# Interface mutations in a nanobody designed against a bacterial protein kinase

The target was a bacterial non-specific serine/threonine protein kinase, possibly a single domain of it: MSRHNRTYALKALTPDRAENDLNLESHILSQLNHPRIPRFIEAFSHDGVDYLVQEFMNGYPLSYYIVNGKRFTEEETKRILFQLLEILAYLHEPEKSRLAVIHRDLRLSNLFWFEGRVYLVDFGCARYFDGKTEQPTSTPDVADVKMSDRRPGTRTYALLRKEVSPRSDLFGAGVVGLDLFTNWIEDEALFQKPWQAILPASDIFKSLIETLLSQETQSISAVDILKRICK

The starting binder was a nanobody (VHH): DVQLQESGGGLVQAGGSLRLSCAASGSLLFMYRVGWWRQAPGKEREFVARILFGRRIKLADSVKGRFTISIDSAENTLALQMNRLKPEDTAVYYCFARDEYWYWGQGTQVTVSS

Modelled complex:
Amino acid sequence: MSRHNRTYALKALTPDRAENDLNLESHILSQLNHPRIPRFIEAFSHDGVDYLVQEFMNGYPLSYYIVNGKRFTEEETKRILFQLLEILAYLHEPEKSRLAVIHRDLRLSNLFWFEGRVYLVDFGCARYFDGKTEQPTSTPDVADVKMSDRRPGTRTYALLRKEVSPRSDLFGAGVVGLDLFTNWIEDEALFQKPWQAILPASDIFKSLIETLLSQETQSISAVDILKRICK
Amino acid sequence: DVQLQESGGGLVQAGGSLRLSCAASGSLLFMYRVGWWRQAPGKEREFVARILFGRRIKLADSVKGRFTISIDSAENTLALQMNRLKPEDTAVYYCFARDEYWYWGQGTQVTVSS
């Protein structure tokens, strides 16, 4: 669908989400105005399916570059994380007209990269944050690691990304930083070791990742982390 | 979520062959890694074989020359051809795939009798 001789993206919203989640994605996107986030154009329903029309993003997801052989350097990864943290600082800071937004699905496939610039897409899991942390409820098998046959710790990572809190997006950013490096590891047995032992990066970079992944009780914000990086 | 279903396990005489198959609910070509691990009774799970980015194959030293791993993109299945099987190959074999998450199958038993 073109408007003013421009290309837009049309997204069919899945019916397996709660009805509020379907409406919520469009509402959240309509409240956002940032050069690194696709603009909301319109939403409509047709034959019982909800549709979202949004800005078409140039470039490819980070996952595309990884699959096609791109090996990100530590410096490139720091620039990607810096830009992601700037987007998160915007999302997590409430404004007069909107609450803070938690994306809850930060992953290589939701981060577009074009000419060194990072763009954040897919607000299908996003939630408003009113200052009250919400755990993902009705997760029946948190203690049961065998149903999905996920590796030890992987299920915990998924749950931590889904919490309605700024911490879950910072955790997701840390995982993105790890994934940019660890997808090139050739020895599969290394994945059973702590990431600190296997990541081929400086101690300073590892310290940044530690901060992003931290589950400490005192909150640190994206703004606080940006201040540490920029000094 | 990607679901993985193994098939082709069973009982086989030493020196024999088996072909394991893993059907996936999502495209294996979108996965960074796909492969097989195995776990023998009383032992830790160990690496068998994998394909990285749809083309870079690695096999554990213990199975090189005997096992072959491949993707059938038309059927969206991952296969492990196991030849010249030995009793020490007896294990539960798990299919795995990875994008930003790890996905594992339920496992299929392979028993090699002496």

The site comprised three neighboring regions of the target: a patch around S63, I66, V67 and L108; an acidic stretch from D179 to E188, followed by F191 and Q192; and a basic area including R107 and R161. Residues were numbered sequentially along each chain, without an antibody numbering scheme.

All complex structures and binding effects were computed, and none was measured. Each mutant was built from, and compared with, the best design at that point, termed the incumbent.

## CDR1, CDR2 and the central interface

The first mutation was Y32W, in CDR1, where the tyrosine had packed against target S63, I66, V67, L108 and N183. It was predicted to be tolerated, with no clear change in affinity, and the starting design remained the incumbent. The tryptophan retained target S63, L108 and N183 but left I66 and V67, while binder R33 lost its hydrogen bond to the target T182 backbone. The patch apparently accepted a larger aromatic ring without rewarding it.

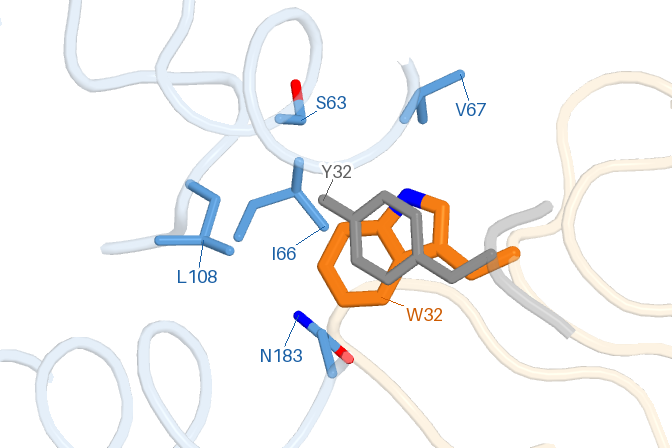
Y32W beside target S63, I66, V67, L108 and N183, with the old side chain in gray, the new one in orange and target residues in blue. Throughout, dashed lines are the polar contacts of just the one model drawn; only those that persist from model to model count as bonds in the text.

R33Y+R55M+K58E altered both loops. Binder R33 had formed a salt bridge with target E188, packed on E188 and F191, and hydrogen-bonded to the backbone of T182, N183 and I185. In CDR2, R55 had grazed target V67, and K58 had bonded to the target E186 backbone. The result was a large predicted loss. No reliable binding orientation emerged, plausibly because so much positive charge had been removed opposite an acidic surface, although the individual effects could not be separated.

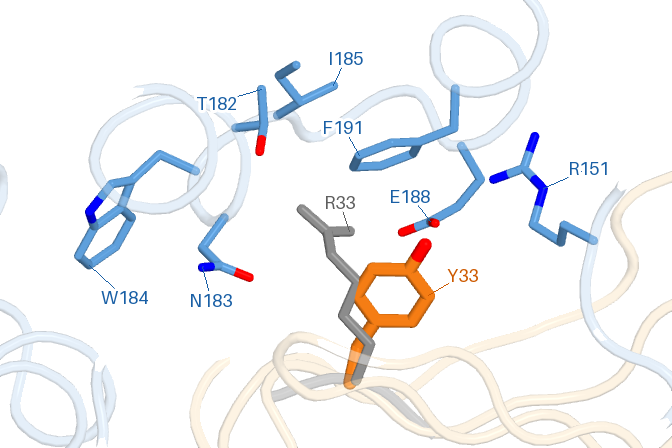
R33Y, with the mutant laid onto the earlier design's pose, near target T182, N183, I185, E188 and F191.

R50Q replaced a CDR2 arginine that had formed salt bridges with target E186 and E188, packed on E188 and bonded to the E186 backbone. Predicted affinity was much lower, and the complex could not be modelled with confidence. Glutamine can donate hydrogen bonds but is shorter and neutral, so the charge and reach of arginine probably mattered here.

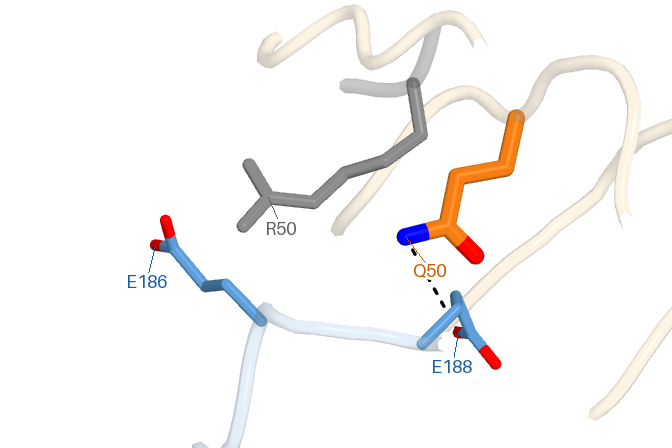
R50Q with target E186 and E188.

In CDR3, D99S removed an aspartate that had formed a salt bridge with target R107. The mutation was predicted to be tolerated, and the incumbent stood. The serine made no persistent target contact. The bridge was probably dispensable because binder E100 also paired with that arginine.

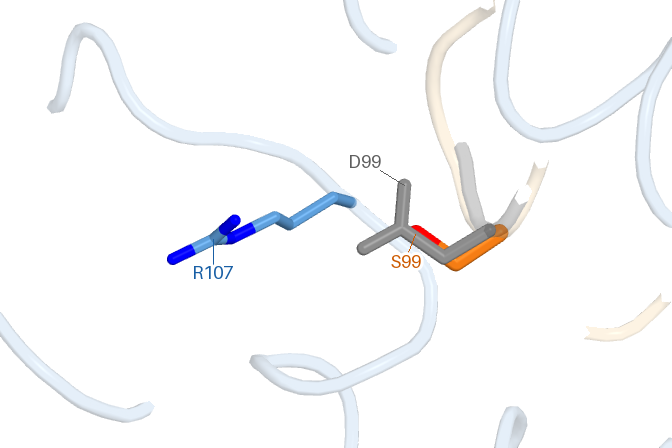
D99S with target R107.

R33Y was next made alone, replacing the arginine that had engaged target E188, F191 and the nearby backbone. It was predicted to be damaging, though less so than R33Y+R55M+K58E, and gave no dependable pose. Tyrosine can pack but cannot supply the charge or the several hydrogen-bond donors of a guanidinium group. The difference between the two mutants suggested an additional cost from R55M, K58E or both.

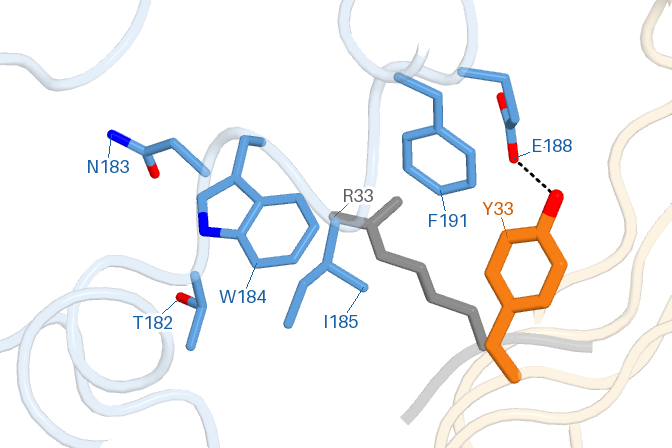
R33Y near target T182, N183, W184, I185, E188 and F191.

## CDR3 and the loops beside it

Y32W+E100D+Y101F combined the tryptophan substitution at the I66 patch with two CDR3 mutations. Binder E100 had packed on target R107 and L108, formed a salt bridge with R107 and bonded to the backbone of L108 and S109. Y101 had packed on target R107, A158 and R161 and hydrogen-bonded to R161. Predicted affinity was essentially unchanged, and the mutant was not adopted.

The shorter D100 kept the salt bridge and the L108 bond, but lost the S109 bond and lay near the like charge of target D179. F101, lacking a hydroxyl, packed on target P152, Y157 and R161. W32 touched target L108 and N183, and binder R33 again lost its T182 bond. Retaining an acid and a ring in CDR3 may have been sufficient.

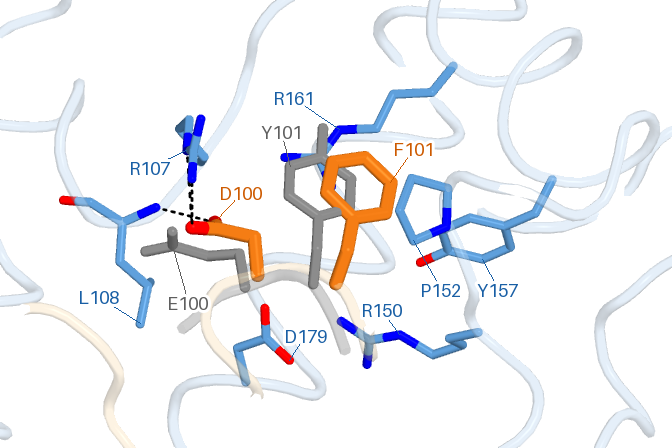
E100D and Y101F among target R107, L108, P152, Y157, R161 and D179.

L52F enlarged a CDR2 leucine that had only brushed target N183 and E186. A predicted loss followed, with no well-defined complex. The leucine's sparse contacts did not explain this, but a rigid ring may have fitted poorly against such a polar surface.

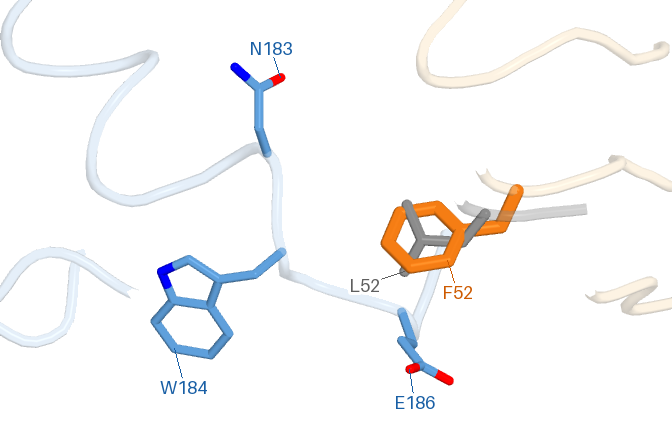
L52F near target N183, W184 and E186.

W102S removed a CDR3 tryptophan that had rested on target F191. It brought neither a predicted gain nor a loss and was not kept. The serine lightly touched target D149, G153 and T154. Binder R98 now packed on target F191, albeit near the like charge of R151; binder L52 packed on target E186; and binder Y101 lost its bond to target R161. The new packing by R98 may have compensated for the missing ring.

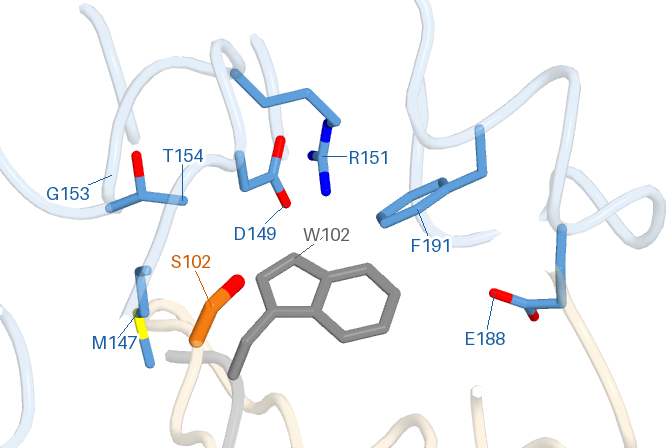
W102S with target D149, R151, G153, T154 and F191.

K58H+D99R+E100T replaced the lysine that had bonded to the target E186 backbone and both acids that had paired with target R107. It was predicted to be severely damaging, and no credible pose was obtained. Since D99S had been tolerated, likely causes were the loss of E100 or the placement of an arginine opposite target R107, although K58H could also have contributed.

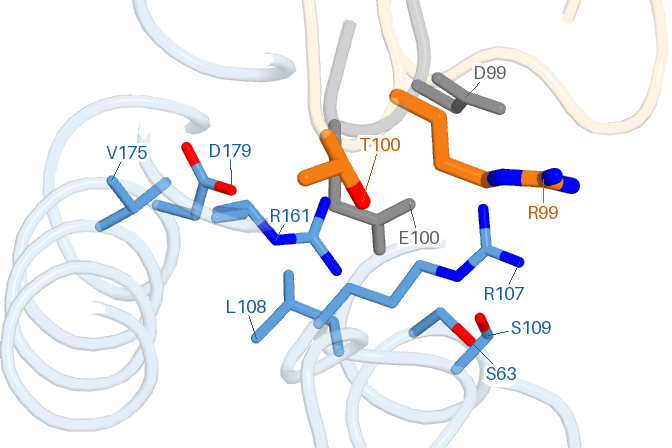
D99R and E100T near target R107, L108, S109, R161 and D179.

## The I66 patch and the acidic stretch

Y32V shortened the side chain that had spanned target S63, I66, V67, L108 and N183. Predicted affinity was lower, and the binder's placement became uncertain. Given that tryptophan had been tolerated, valine was probably too small to cover the patch, despite being hydrophobic.

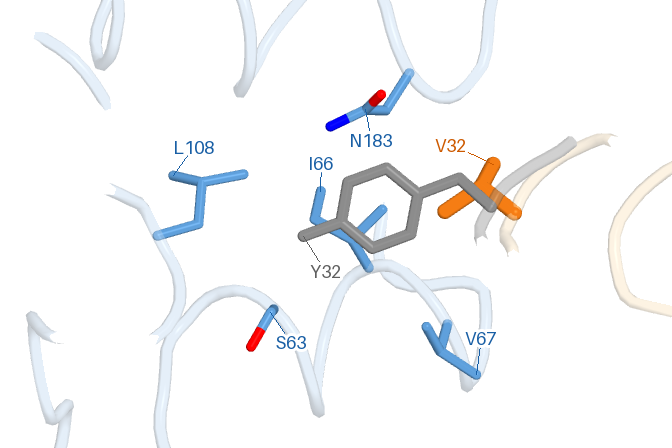
Y32V beside target S63, I66, V67, L108 and N183.

Y32V+R33Y+K58R replaced that same tyrosine, the arginine paired with target E188 and the lysine at the target E186 backbone. The predicted loss was large, again without a trustworthy structure. Y32V and R33Y had each been unfavorable alone, and their costs may have accumulated. The effect of the charge-preserving K58R remained unknown.

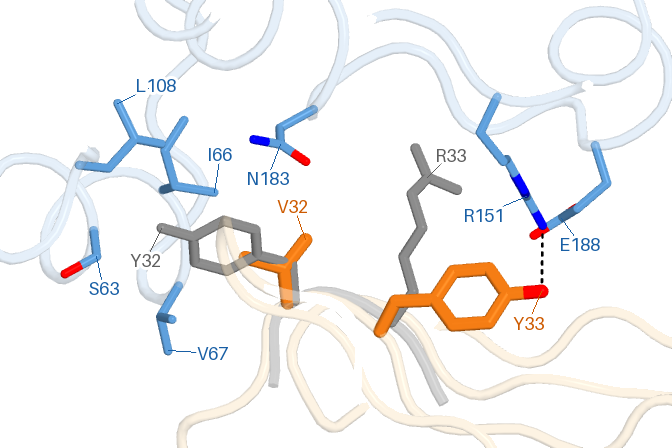
Y32V and R33Y near target I66, V67, L108, N183 and E188.

R33N put a small amide in place of the arginine that had reached target E188, F191 and the backbone of T182, N183 and I185. This was predicted to be damaging and left the pose unresolved. With both an aromatic and a small polar replacement faring poorly, the position appeared to need length and positive charge.

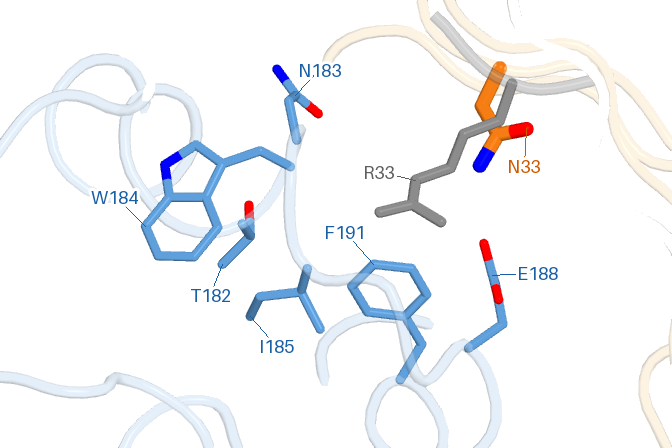
R33N near target T182, N183, W184, I185, E188 and F191.

L29S+Y32W+F53N changed two CDR1 positions and one in CDR2. Binder L29 had made no lasting target contact, Y32 had covered the patch around target I66, and F53 had packed on target I66 and V67. Predicted affinity was much higher, and this mutant became the incumbent.

The pose shifted. W32 now packed on target I66, L108, D179 and T182, N53 packed on target V67 and hydrogen-bonded to N183, and S29 skimmed target V67. Binder R33 and R98 gained hydrogen bonds to target T182, although R33 lost its N183 backbone bond and binder R56 approached the like charge of target R71. Y32W alone had been neutral, so the gain presumably required at least one of the other mutations. The smaller residue at 53 may have let the tryptophan settle differently, but no mutant isolated this effect.

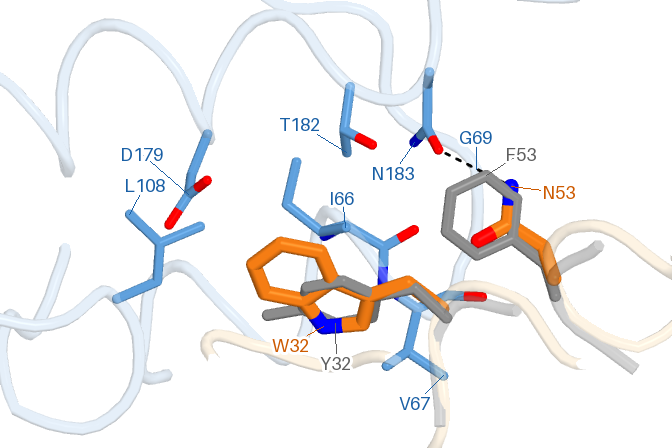
Y32W and F53N with target I66, V67, G69, L108, D179, T182 and N183.

On this background, L52K replaced the leucine lying loosely against target N183 and E186. It was predicted to be advantageous and was carried forward. The lysine formed a salt bridge with target E186, packed on N183 and bonded to its backbone. Binder N53 gained a bond to the target I66 backbone and packing on G69. Binder K58 exchanged packing on target D187 for an E186 backbone bond, while R33 lost its newly acquired T182 bond. A flexible cation evidently suited this polar site, which phenylalanine had not in the earlier background, and its interactions seemed to outweigh the proximity of target R71.

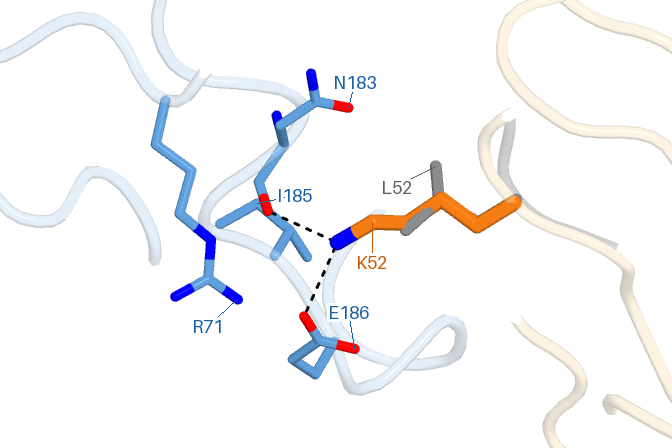
L52K with target R71, N183, I185 and E186.

M31V+R33H+K52Y altered a CDR1 methionine in marginal contact with target V67 and the basic residues paired with target E188 and E186. Predicted affinity was far lower, no convincing complex formed in the models, and the incumbent was retained. Histidine is mostly uncharged at neutral pH, so both salt bridges were probably forfeited. This agreed with earlier results at positions 33 and 52, although no single mutation could be blamed.

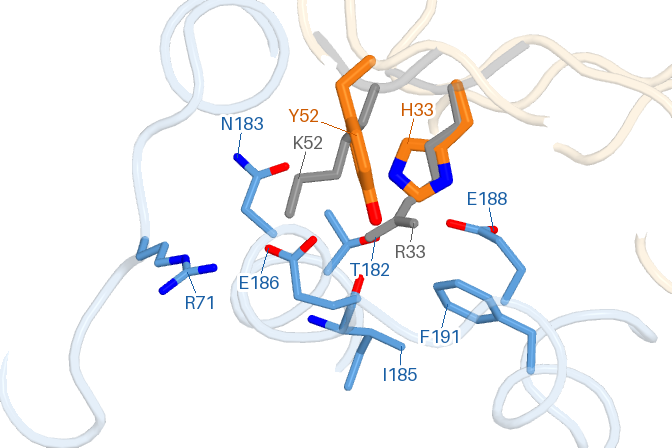
R33H and K52Y, with the mutant laid onto the earlier design's pose, near target R71, T182, N183, E186, E188 and F191.

## The interface as a whole

The best design carried L29S+Y32W+L52K+F53N, with a confidently modelled interface and much higher predicted affinity than the starting nanobody.

Its sequence was: DVQLQESGGGLVQAGGSLRLSCAASGSLSFMWRVGWWRQAPGKEREFVARIKNGRRIKLADSVKGRFTISIDSAENTLALQMNRLKPEDTAVYYCFARDEYWYWGQGTQVTVSS

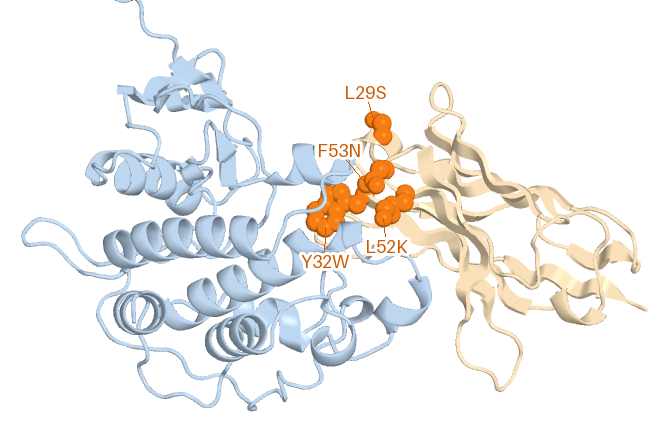
The whole final complex, with the target in pale blue, the binder in pale orange and side chains differing from the start as orange spheres.

The predictions favored long, positively charged side chains facing target E186, E188 and the adjacent backbone: arginine at binder positions 33 and 50, and lysine at 52. They also favored a large aromatic residue at 32 against target I66 and L108, with tryptophan best when accompanied by S29 and N53. An acid at 100 paired with target R107 in every well-defined model, though this position was never mutated alone. Framework W37 and F47 packed on target E188 but went untested, whereas positions 99, 101 and 102 accepted the serine or phenylalanine replacements described above.

The predictions argued against neutral residues at 33 or 50, a small side chain at 32 and an aromatic ring at 52. Less certainly, they also disfavored replacing both CDR3 acids opposite target R107.